# Designing a nanobody against rubrerythrin

The target was rubrerythrin from Caldanaerobius: MTEYYDFISKVYYALIDEAKAIKSYNVLLKMAPEEDIEIIKSIIEDEEKHYRYFLSMYMSMTYQAPPMFEIEVHLADEYADALEDALNDELGAAKYYMQILLLAPNMYYKERIHSIIVDEQIHATKLEHVYVKED

The starting nanobody, numbered sequentially rather than by an antibody scheme, was: QVQLVETGGGLVQPGGSLRLSCAASGFTFKDYFFGWARQVPGKGLEWVSYIDSDGFTDYQDSVKGRFTISRDNAKSTVYLQMNSLKPEDTAVYYCATGEFDIEDYSPKTSWGQGTQVTVSS

Backbone model:
Amino acid sequence: MTEYYDFISKVYYALIDEAKAIKSYNVLLKMAPEEDIEIIKSIIEDEEKHYRYFLSMYMSMTYQAPPMFEIEVHLADEYADALEDALNDELGAAKYYMQILLLAPNMYYKERIHSIIVDEQIHATKLEHVYVKED
Amino acid sequence: QVQLVETGGGLVQPGGSLRLSCAASGFTFKDYFFGWARQVPGKGLEWVSYIDSDGFTDYQDSVKGRFTISRDNAKSTVYLQMNSLKPEDTAVYYCATGEFDIEDYSPKTSWGQGTQVTVSS
């Protein structure tokens, strides 16, 4: 009972976190030089996939739509600083999502969340590559 | 735009069967989860069944063993096979999926128009 609600609560927070990531990357995309655009777009596609995964977990376990939420994002003025912030956010998400994985009620959800964690680490690696080029 | 169109409802006797279809368009079907929900008169809306993008399924306890959700990615269609129908299954059945609002990023459920299922002797 308590673990069920803890898992659902963390999944809801993860959904909000993914929404923030999507919005942040769309702003970052407008700051990006041409050579970085395709990498950032690929990350956005992954974050949209993650959003759908967390949404599906919430709805399949609760049989209800999640509560509405509002998000605000604030990126650094300089592209390089915004990249560094995004990289740190990806690493933070990976650590947080591990907590969700440990609470997942079955292997199916565990495997799904594990794939998201892998994607977050891949994103951090891609962003570091981009950051080094733009430095 | 996401568009969902349900068909296959009708009048059936208790113990009978119906197959509902949900034709989807306006998005990359294979990447989305889908559900069936129903609205029983005088009651709220309740989810009945769920299918994820990779084929994982789940069911409300009251329909387990009687209903089967499936998807055909080539036809962009979700199905609900309903067997051993009971009068309490009488409802408007809606196909649904989830996405985010592009403006505020909050979750949005996209719904079809619904199809009536009536189970009556």
């Amino acid at each position: 009972m308590t673990e069920y609600y803890d898992f659902i609560s963390k999944v809801y927070y993860a959904l909000i976190d993914e929404a923030k990531a999507i919005k942040s990357y769309n702003v970052l995309l407008k700051m990006a030089p041409e050579e970085d655009i395709e990498i950032i777009k690929s990350i956005i596609e992954d974050e949209e996939k993650h959003y759908r995964y967390f949404l599906s977990m919430y709805m399949s376990m609760t049989y209800q739509a999640p509560p509405m939420f509002e998000i605000e994002v604030h990126l650094a003025d300089e592209y390089a600083d915004a990249l560094e912030d995004a990289l740190n956010d990806e690493l933070g998400a990976a650590k947080y999502y591990m907590q969700i994985l440990l609470l997942a009620p079955n292997m199916y959800y565990k495997e799904r969340i594990h794939s998201i964690i892998v994607d977050e680490q891949i994103h951090a690696t891609k962003l570091e590559h981009v950051y080094v080029k733009e430095d | 735009q996401v568009q969902l169109v349900e068909t296959g409802g009708g009048l059936v006797q208790p113990g009978g069967s119906l197959r509902l279809s949900c034709a989807a368009s306006g998005f990359t079907f294979k990447d989305y989860f889908f559900g069936w929900a129903r609205q029983v008169p005088g009651k709220g809306l309740e989810w009945v069944s769920y299918i994820d993008s990779d084929g994982f399924t789940d069911y409300q306890d009251s329909v387990k063993g009687r209903f089967t959700i499936s998807r055909d990615n080539a036809k962009s269609t979700v199905y609900l096979q309903m067997n051993s129908l009971k009068p309490e299954d009488t409802a408007v059945y809606y196909c649904a999926t989830g996405e985010f609002d592009i403006e505020d990023y909050s979750p949005k459920t996209s719904w079809g128009q619904g199809t009536q299922v009536t189970v009556s002797s």

Every structure and binding effect described here was predicted by computation, not measured.

## Round 1: P107A and T109H

In the binder's CDR3, P107A replaced a proline resting on target Leu15, Pro66 and Phe69, and T109H a threonine grazing target Met59 and Ala65. The pair appeared highly detrimental to predicted binding. No reliable pose emerged. Losing the rigid, nonpolar proline ring may have mattered, but the changes were not tested separately.

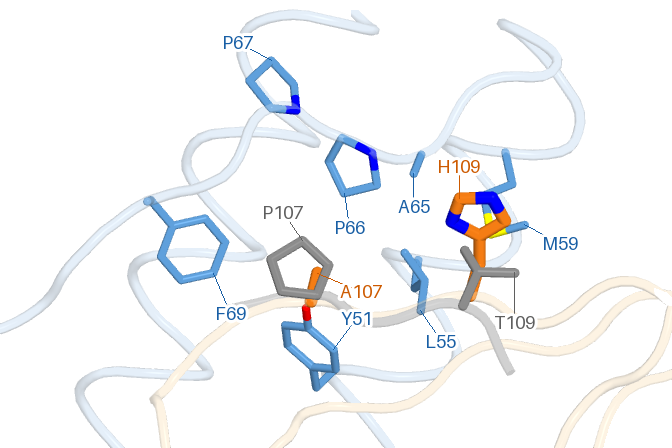
P107A and T109H are shown near target Met59, Pro66 and Phe69, with old side chains gray, new ones orange and target residues blue. In every panel, a dashed line is a polar contact in that particular model; the discussion ignores those that don't recur across predictions.

## Round 2: D58S and T109R

D58S changed a CDR2 aspartate that brushed target Tyr63, while T109R replaced the threonine near target Met59 and Ala65. Predicted affinity after these changes was reduced. Binder Ser58 only skimmed target Ser60 and Tyr63, whereas the arginine lay against Met59 and Ala65. The contacts did not explain the loss.

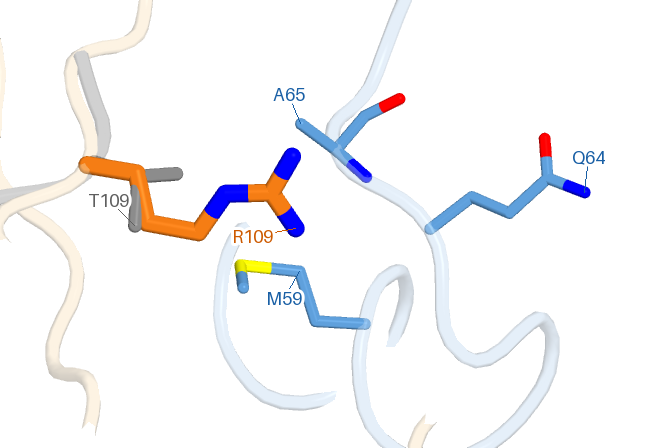
T109R is shown with target Met59, Gln64 and Ala65.

## Round 3: Y59K and G98E

Y59K and G98E put charges at binder positions in faint contact with target Tyr63 and Leu55, respectively. This form was predicted to perform far worse than the best design so far, and could not be placed with confidence. Glutamate may have fitted poorly into a glycine's space beside leucine, though either change could have been responsible.

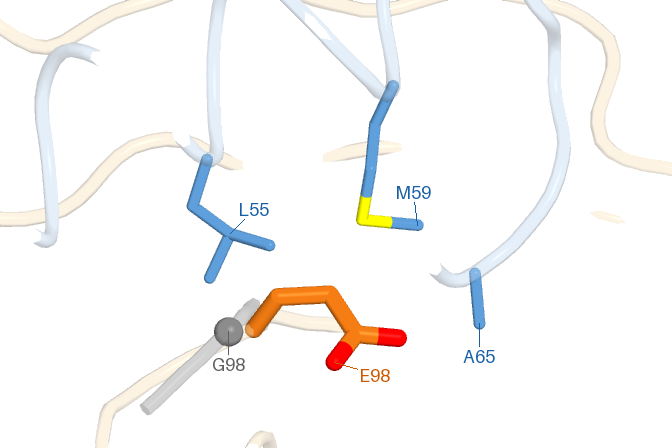
G98E is shown with target Leu55, Met59 and Ala65.

## Round 4: S106G

S106G removed a CDR3 side chain at the fringe of target Tyr51, Met68 and Phe69. The variant lost predicted affinity. Glycine still grazed Tyr51 and Phe69, but binder Tyr105 lost its backbone hydrogen bond to target Tyr51, and binder Phe100 traded target Glu48 for Ala19. Glycine's flexibility may have unsettled the loop.

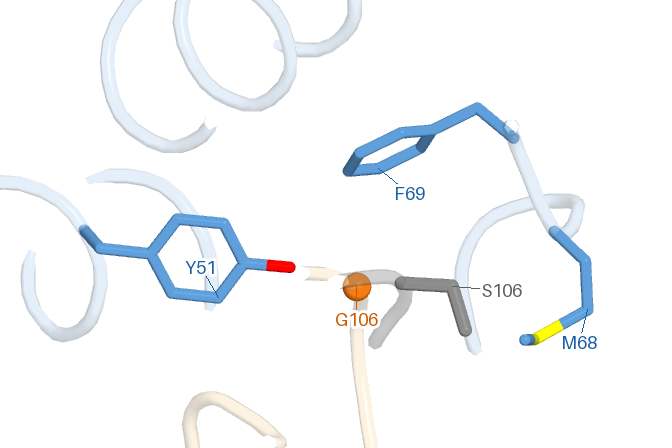
S106G is shown with target Tyr51, Met68 and Phe69.

## Round 5: D52R

D52R reversed the charge of a CDR2 aspartate that formed a salt bridge with target Arg112. It appeared strongly detrimental to modelled binding. No dependable pose remained, plausibly because a long, positive side chain now faced the target's arginine.

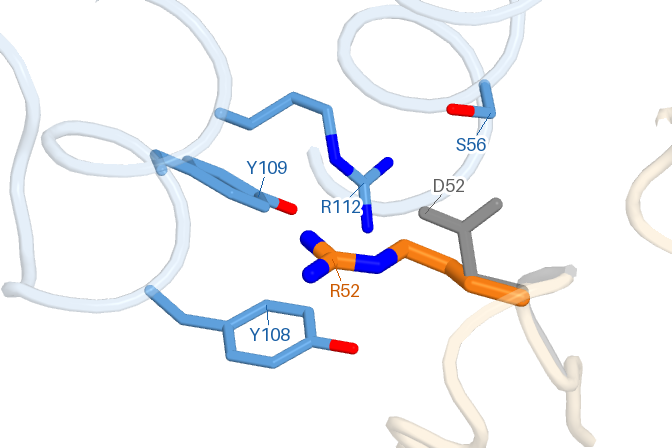
The D52R variant is laid onto the earlier pose, beside target Ser56, Tyr108, Tyr109 and Arg112.

## Round 6: F33H

F33H replaced a CDR1 phenylalanine lying across target Leu55, Ser56 and Met59. Computed affinity fell. Histidine kept Leu55 and Ser56 but met target Arg52 in place of Met59. Its smaller, more polar ring probably covered this largely nonpolar patch less well.

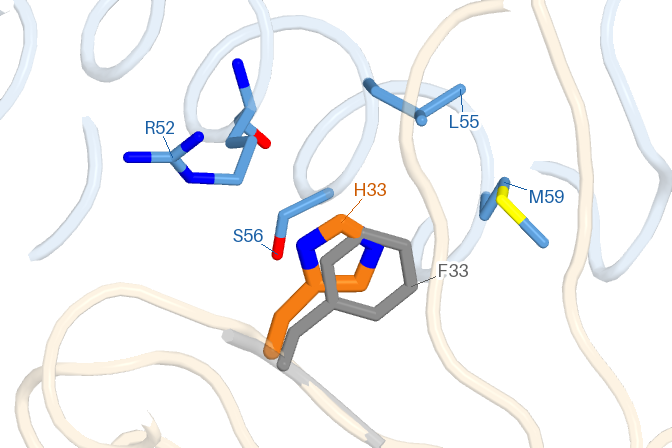
F33H is shown with target Arg52, Leu55, Ser56 and Met59.

## Round 7: D104W

D104W put tryptophan where a CDR3 aspartate had only brushed target Phe69 and Ile71. This form was expected to perform much worse than the best design so far. With no trustworthy pose, the cause stayed uncertain, though the bulky ring may have disturbed the loop's shape.

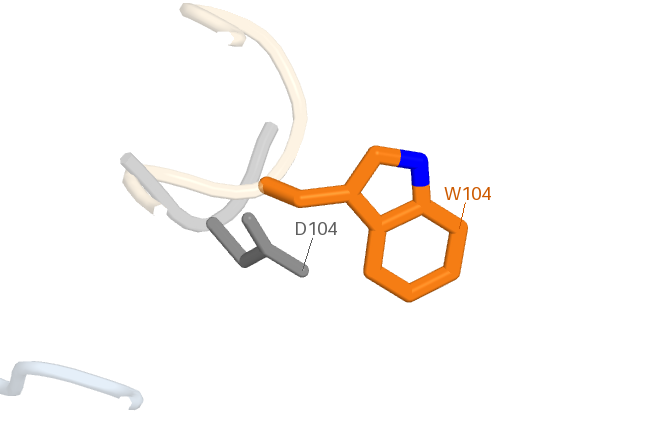
D104W is shown with no target residue close enough to draw.

## Round 8: D31L

D31L replaced a CDR1 aspartate that made a backbone hydrogen bond to target Arg52. The variant gained predicted affinity and became the first to replace the starting design.

Leucine itself held no steady target contact, but the pose shifted. Binder Phe33 reached target Arg52, binder Leu45 met target Tyr63, and binder Trp47 exchanged target Tyr63 for Ser56. Binder Tyr32 left target Arg52, and binder Tyr50 lost its hydrogen bond to target Ser56. The benefit therefore seemed indirect.

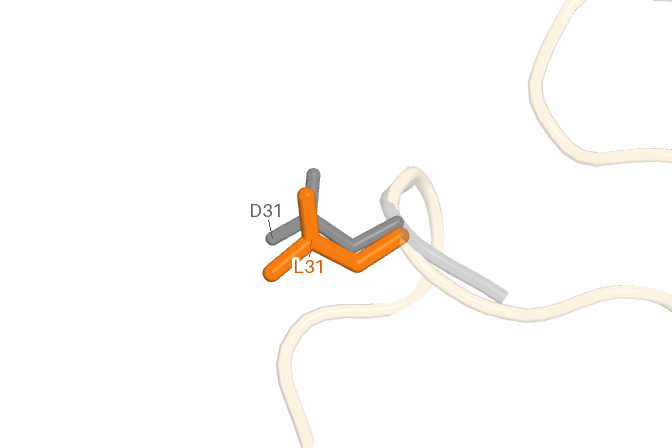
D31L is shown with the old binder laid onto the new pose and no target residue near enough to draw.

## Round 9: P107T

P107T replaced the CDR3 proline, which now sat against target Leu55, Pro66 and Phe69. It appeared detrimental to predicted binding. The pose moved, and threonine made backbone and side-chain hydrogen bonds to target Tyr51, keeping Leu55 and Pro66 but losing Phe69. Consistent with round 1, proline's shape and rigidity may have been worth more than added polar bonds.

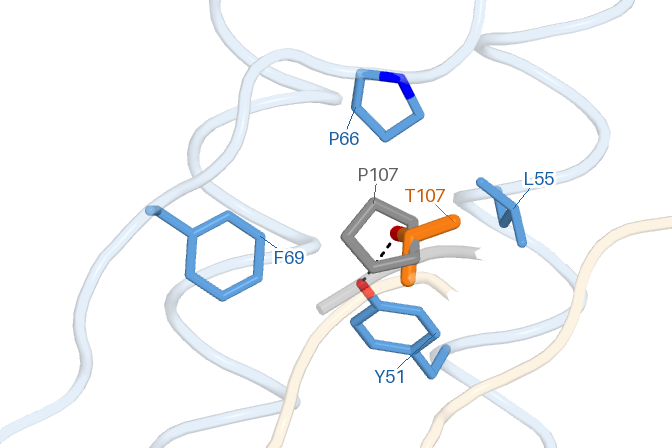
P107T is shown with target Tyr51, Leu55, Pro66 and Phe69.

## Round 10: D58T

D58T changed a binder aspartate that, in the current pose, leaned on target Tyr108 and Arg112 and formed a salt bridge with the latter. Predicted affinity improved, and the change was kept alongside D31L.

Threonine rested on target Ser60 and hydrogen-bonded to target Tyr63. The pose shifted again, returning binder Leu31 and Tyr32 to target Arg52 and binder Trp47 to target Met59. A small, neutral side chain may have favored this seating enough to outweigh the salt bridge. Serine here had fared worse in round 2, but together with T109R and in a different background.

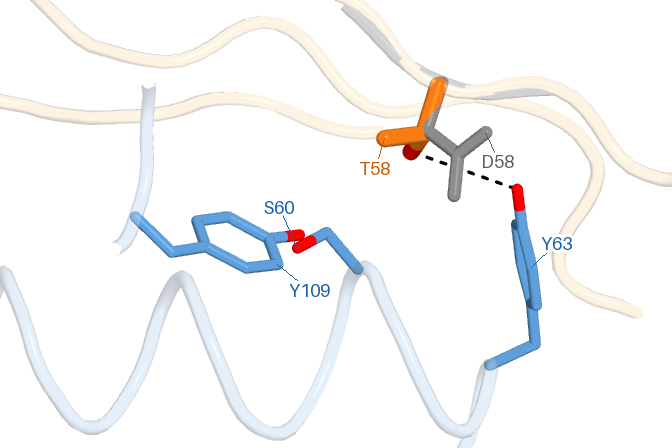
D58T is shown with target Ser60, Tyr63 and Tyr109, the old binder laid onto the new pose.

## Round 11: F33L

F33L substituted leucine for the binder ring spanning target Leu55, Ser56 and Met59. In the predictions, this form performed far worse than the best design so far. Leucine retained only Ser56, and binder Asp52 lost a hydrogen bond to that same target serine. Taken with F33H, this suggested that the patch needed a side chain both broad and nonpolar.

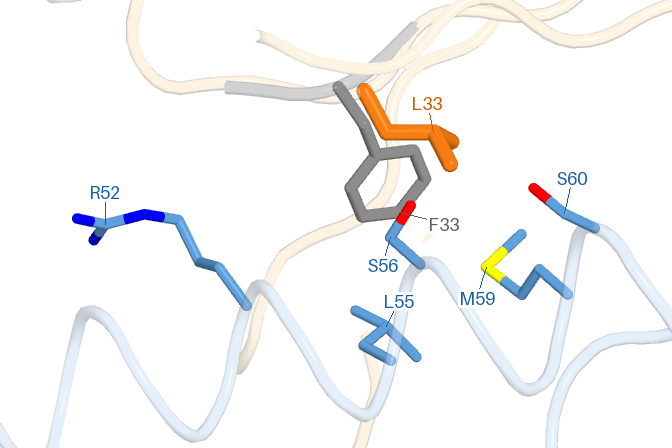
F33L is shown with target Leu55, Ser56 and Met59.

## Round 12: F56Y and E99D

F56Y added a hydroxyl to a CDR2 ring lying against target Tyr108 and Tyr109, while E99D shortened a CDR3 glutamate that skimmed target Tyr51 and Leu55. The variant gained computed affinity, and both changes were carried forward.

Binder Tyr56 kept both aromatic neighbors and hydrogen-bonded to target Asn106. Binder Asp99 settled against target Arg52 in a salt bridge, while binder Asp52 lost its hydrogen bond to target Ser56. Either new polar interaction, or both, could have supplied the gain.

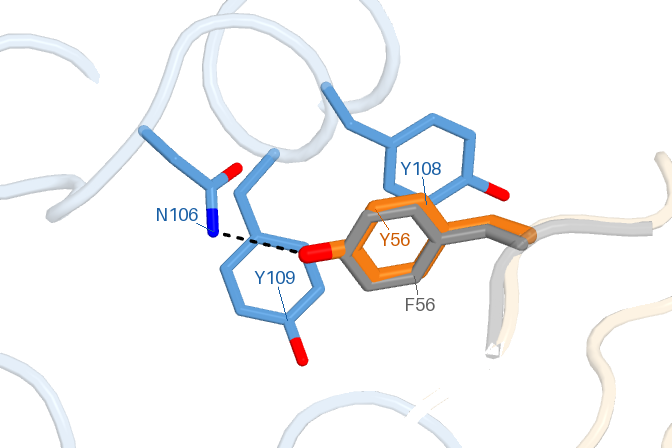
F56Y is shown with target Asn106, Tyr108 and Tyr109.

## Round 13: L31D

L31D restored the original aspartate where binder Leu31 made a backbone hydrogen bond to target Arg52. It appeared inconsequential for predicted binding, so leucine stayed. Aspartate made the same bond, and binder Asp52 regained its bond to target Ser56. A backbone contact can tolerate different side chains, and leucine's earlier advantage apparently depended on the rest of the design.

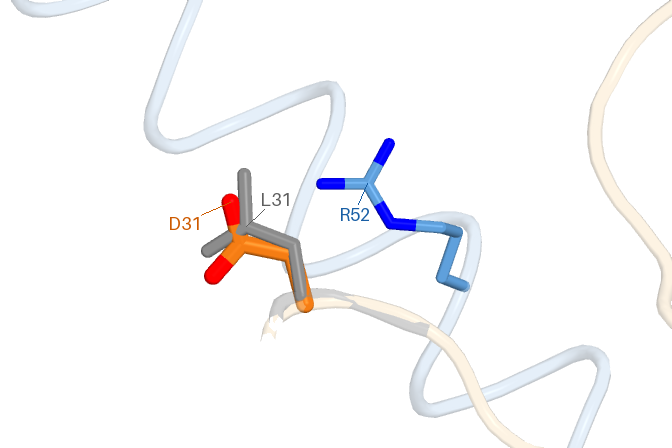
L31D is shown with target Arg52.

## Round 14: Y56W

Y56W replaced the binder tyrosine that bonded to target Asn106 and rested on target Tyr108 and Tyr109. Modelled affinity was reduced. Tryptophan kept both tyrosine contacts but lost the hydrogen bond, and binder Thr58 came away from target Ser60. A larger ring seemed a poor substitute for a well-placed hydroxyl.

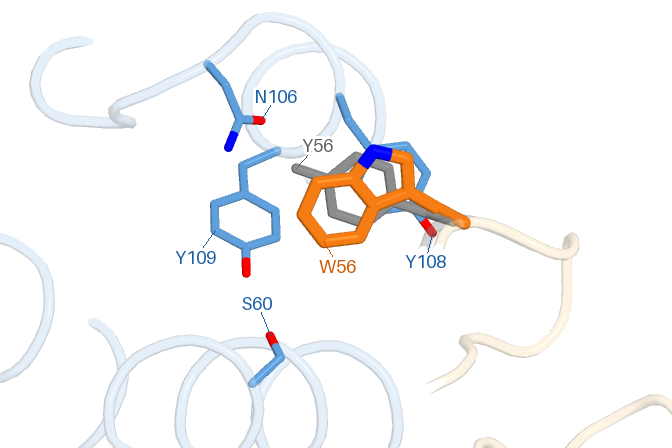
Y56W is shown with target Ser60, Asn106, Tyr108 and Tyr109.

## Round 15: Y56V

Y56V put a short, branched residue in place of the same tyrosine, the partner of target Asn106, Tyr108 and Tyr109. This form was predicted to perform far worse than the best design so far. Valine reached only Tyr108. Despite some new contacts elsewhere, binder Leu31 and Tyr32 lost target Arg52, and binder Tyr50 lost target Met59. Spanning both target tyrosines probably required an aromatic ring.

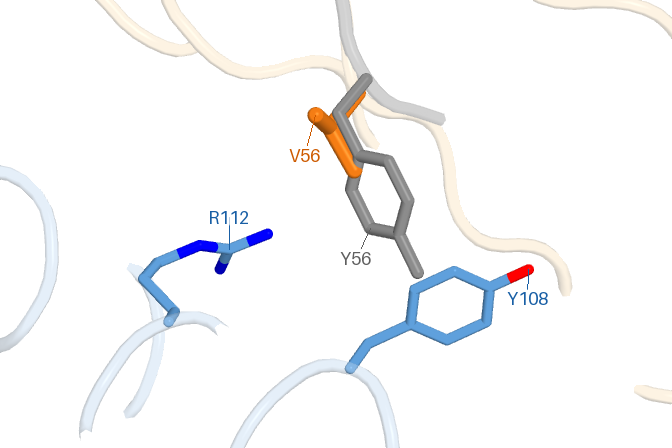
Y56V is shown with target Tyr108 and Arg112, the old binder laid onto the new pose.

## Round 16: Y105L

Y105L replaced a CDR3 tyrosine nestled against target Ile22, Lys23 and Ile71, with a backbone hydrogen bond to target Tyr51. The variant lost predicted affinity by a large margin.

Leucine kept most of these contacts but exchanged Ile71 for target Ala19. Binder Ser106 lost its hydrogen bond to the backbone of target Phe69, and binder Leu31 and Asp99 each lost a contact with target Arg52. Tyrosine's longer reach may have helped seat the whole loop.

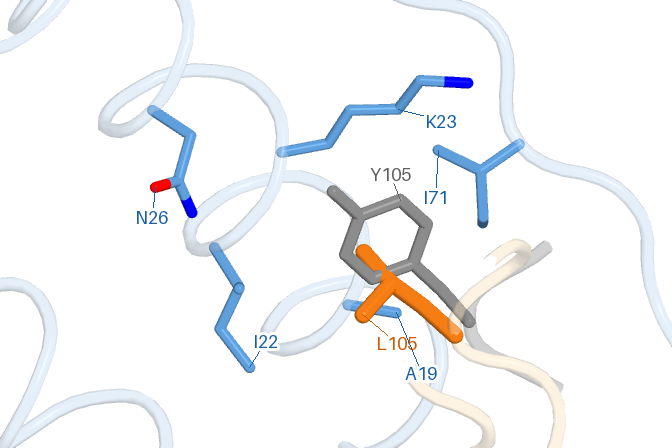
Y105L is shown with target Ala19, Ile22, Lys23 and Ile71.

## The best design and what the target favored

The best design carried D31L, F56Y, D58T and E99D. It was predicted to bind far better than the start, with a confidently modelled interface.

Its sequence was: QVQLVETGGGLVQPGGSLRLSCAASGFTFKLYFFGWARQVPGKGLEWVSYIDSDGYTTYQDSVKGRFTISRDNAKSTVYLQMNSLKPEDTAVYYCATGDFDIEDYSPKTSWGQGTQVTVSS

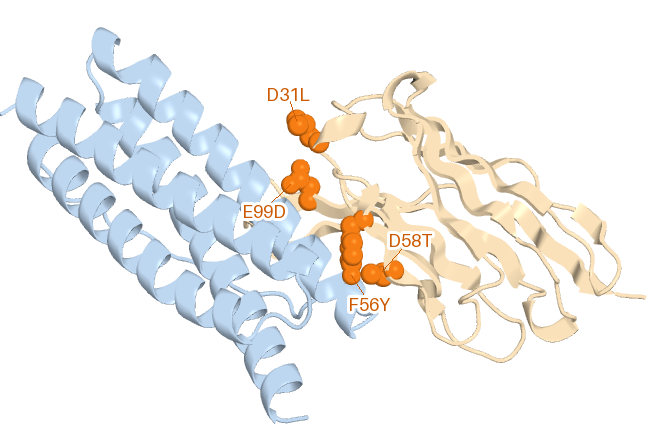
The final complex is shown with the target pale blue, the binder pale orange and side chains that differ from the start as orange spheres.

The predictions favored aromatic side chains at three binder positions: Phe33 across target Leu55, Ser56 and Met59; Tyr56 against target Tyr108 and Tyr109, with a hydrogen bond to Asn106; and Tyr105 on target Ile22, Lys23 and Ile71. In CDR3 they also preferred Ser106 and Pro107 beside the target loop from Pro66 to Phe69. Binder Trp47, Tyr50 and Phe100 added packing but were never varied.

Among the binder's polar residues, the predictions favored neutral Thr58 near target Ser60 and aspartate over arginine at position 52. In the final model, binder Asp54 and Asp99 paired with target Arg112 and Arg52, respectively, although neither was tested alone. Binder position 31 ultimately accepted either leucine or aspartate.

The predictions weighed most heavily against aliphatic replacements for the three aromatic anchors, arginine at binder position 52, tryptophan at 104, and the pairs P107A with T109H and Y59K with G98E.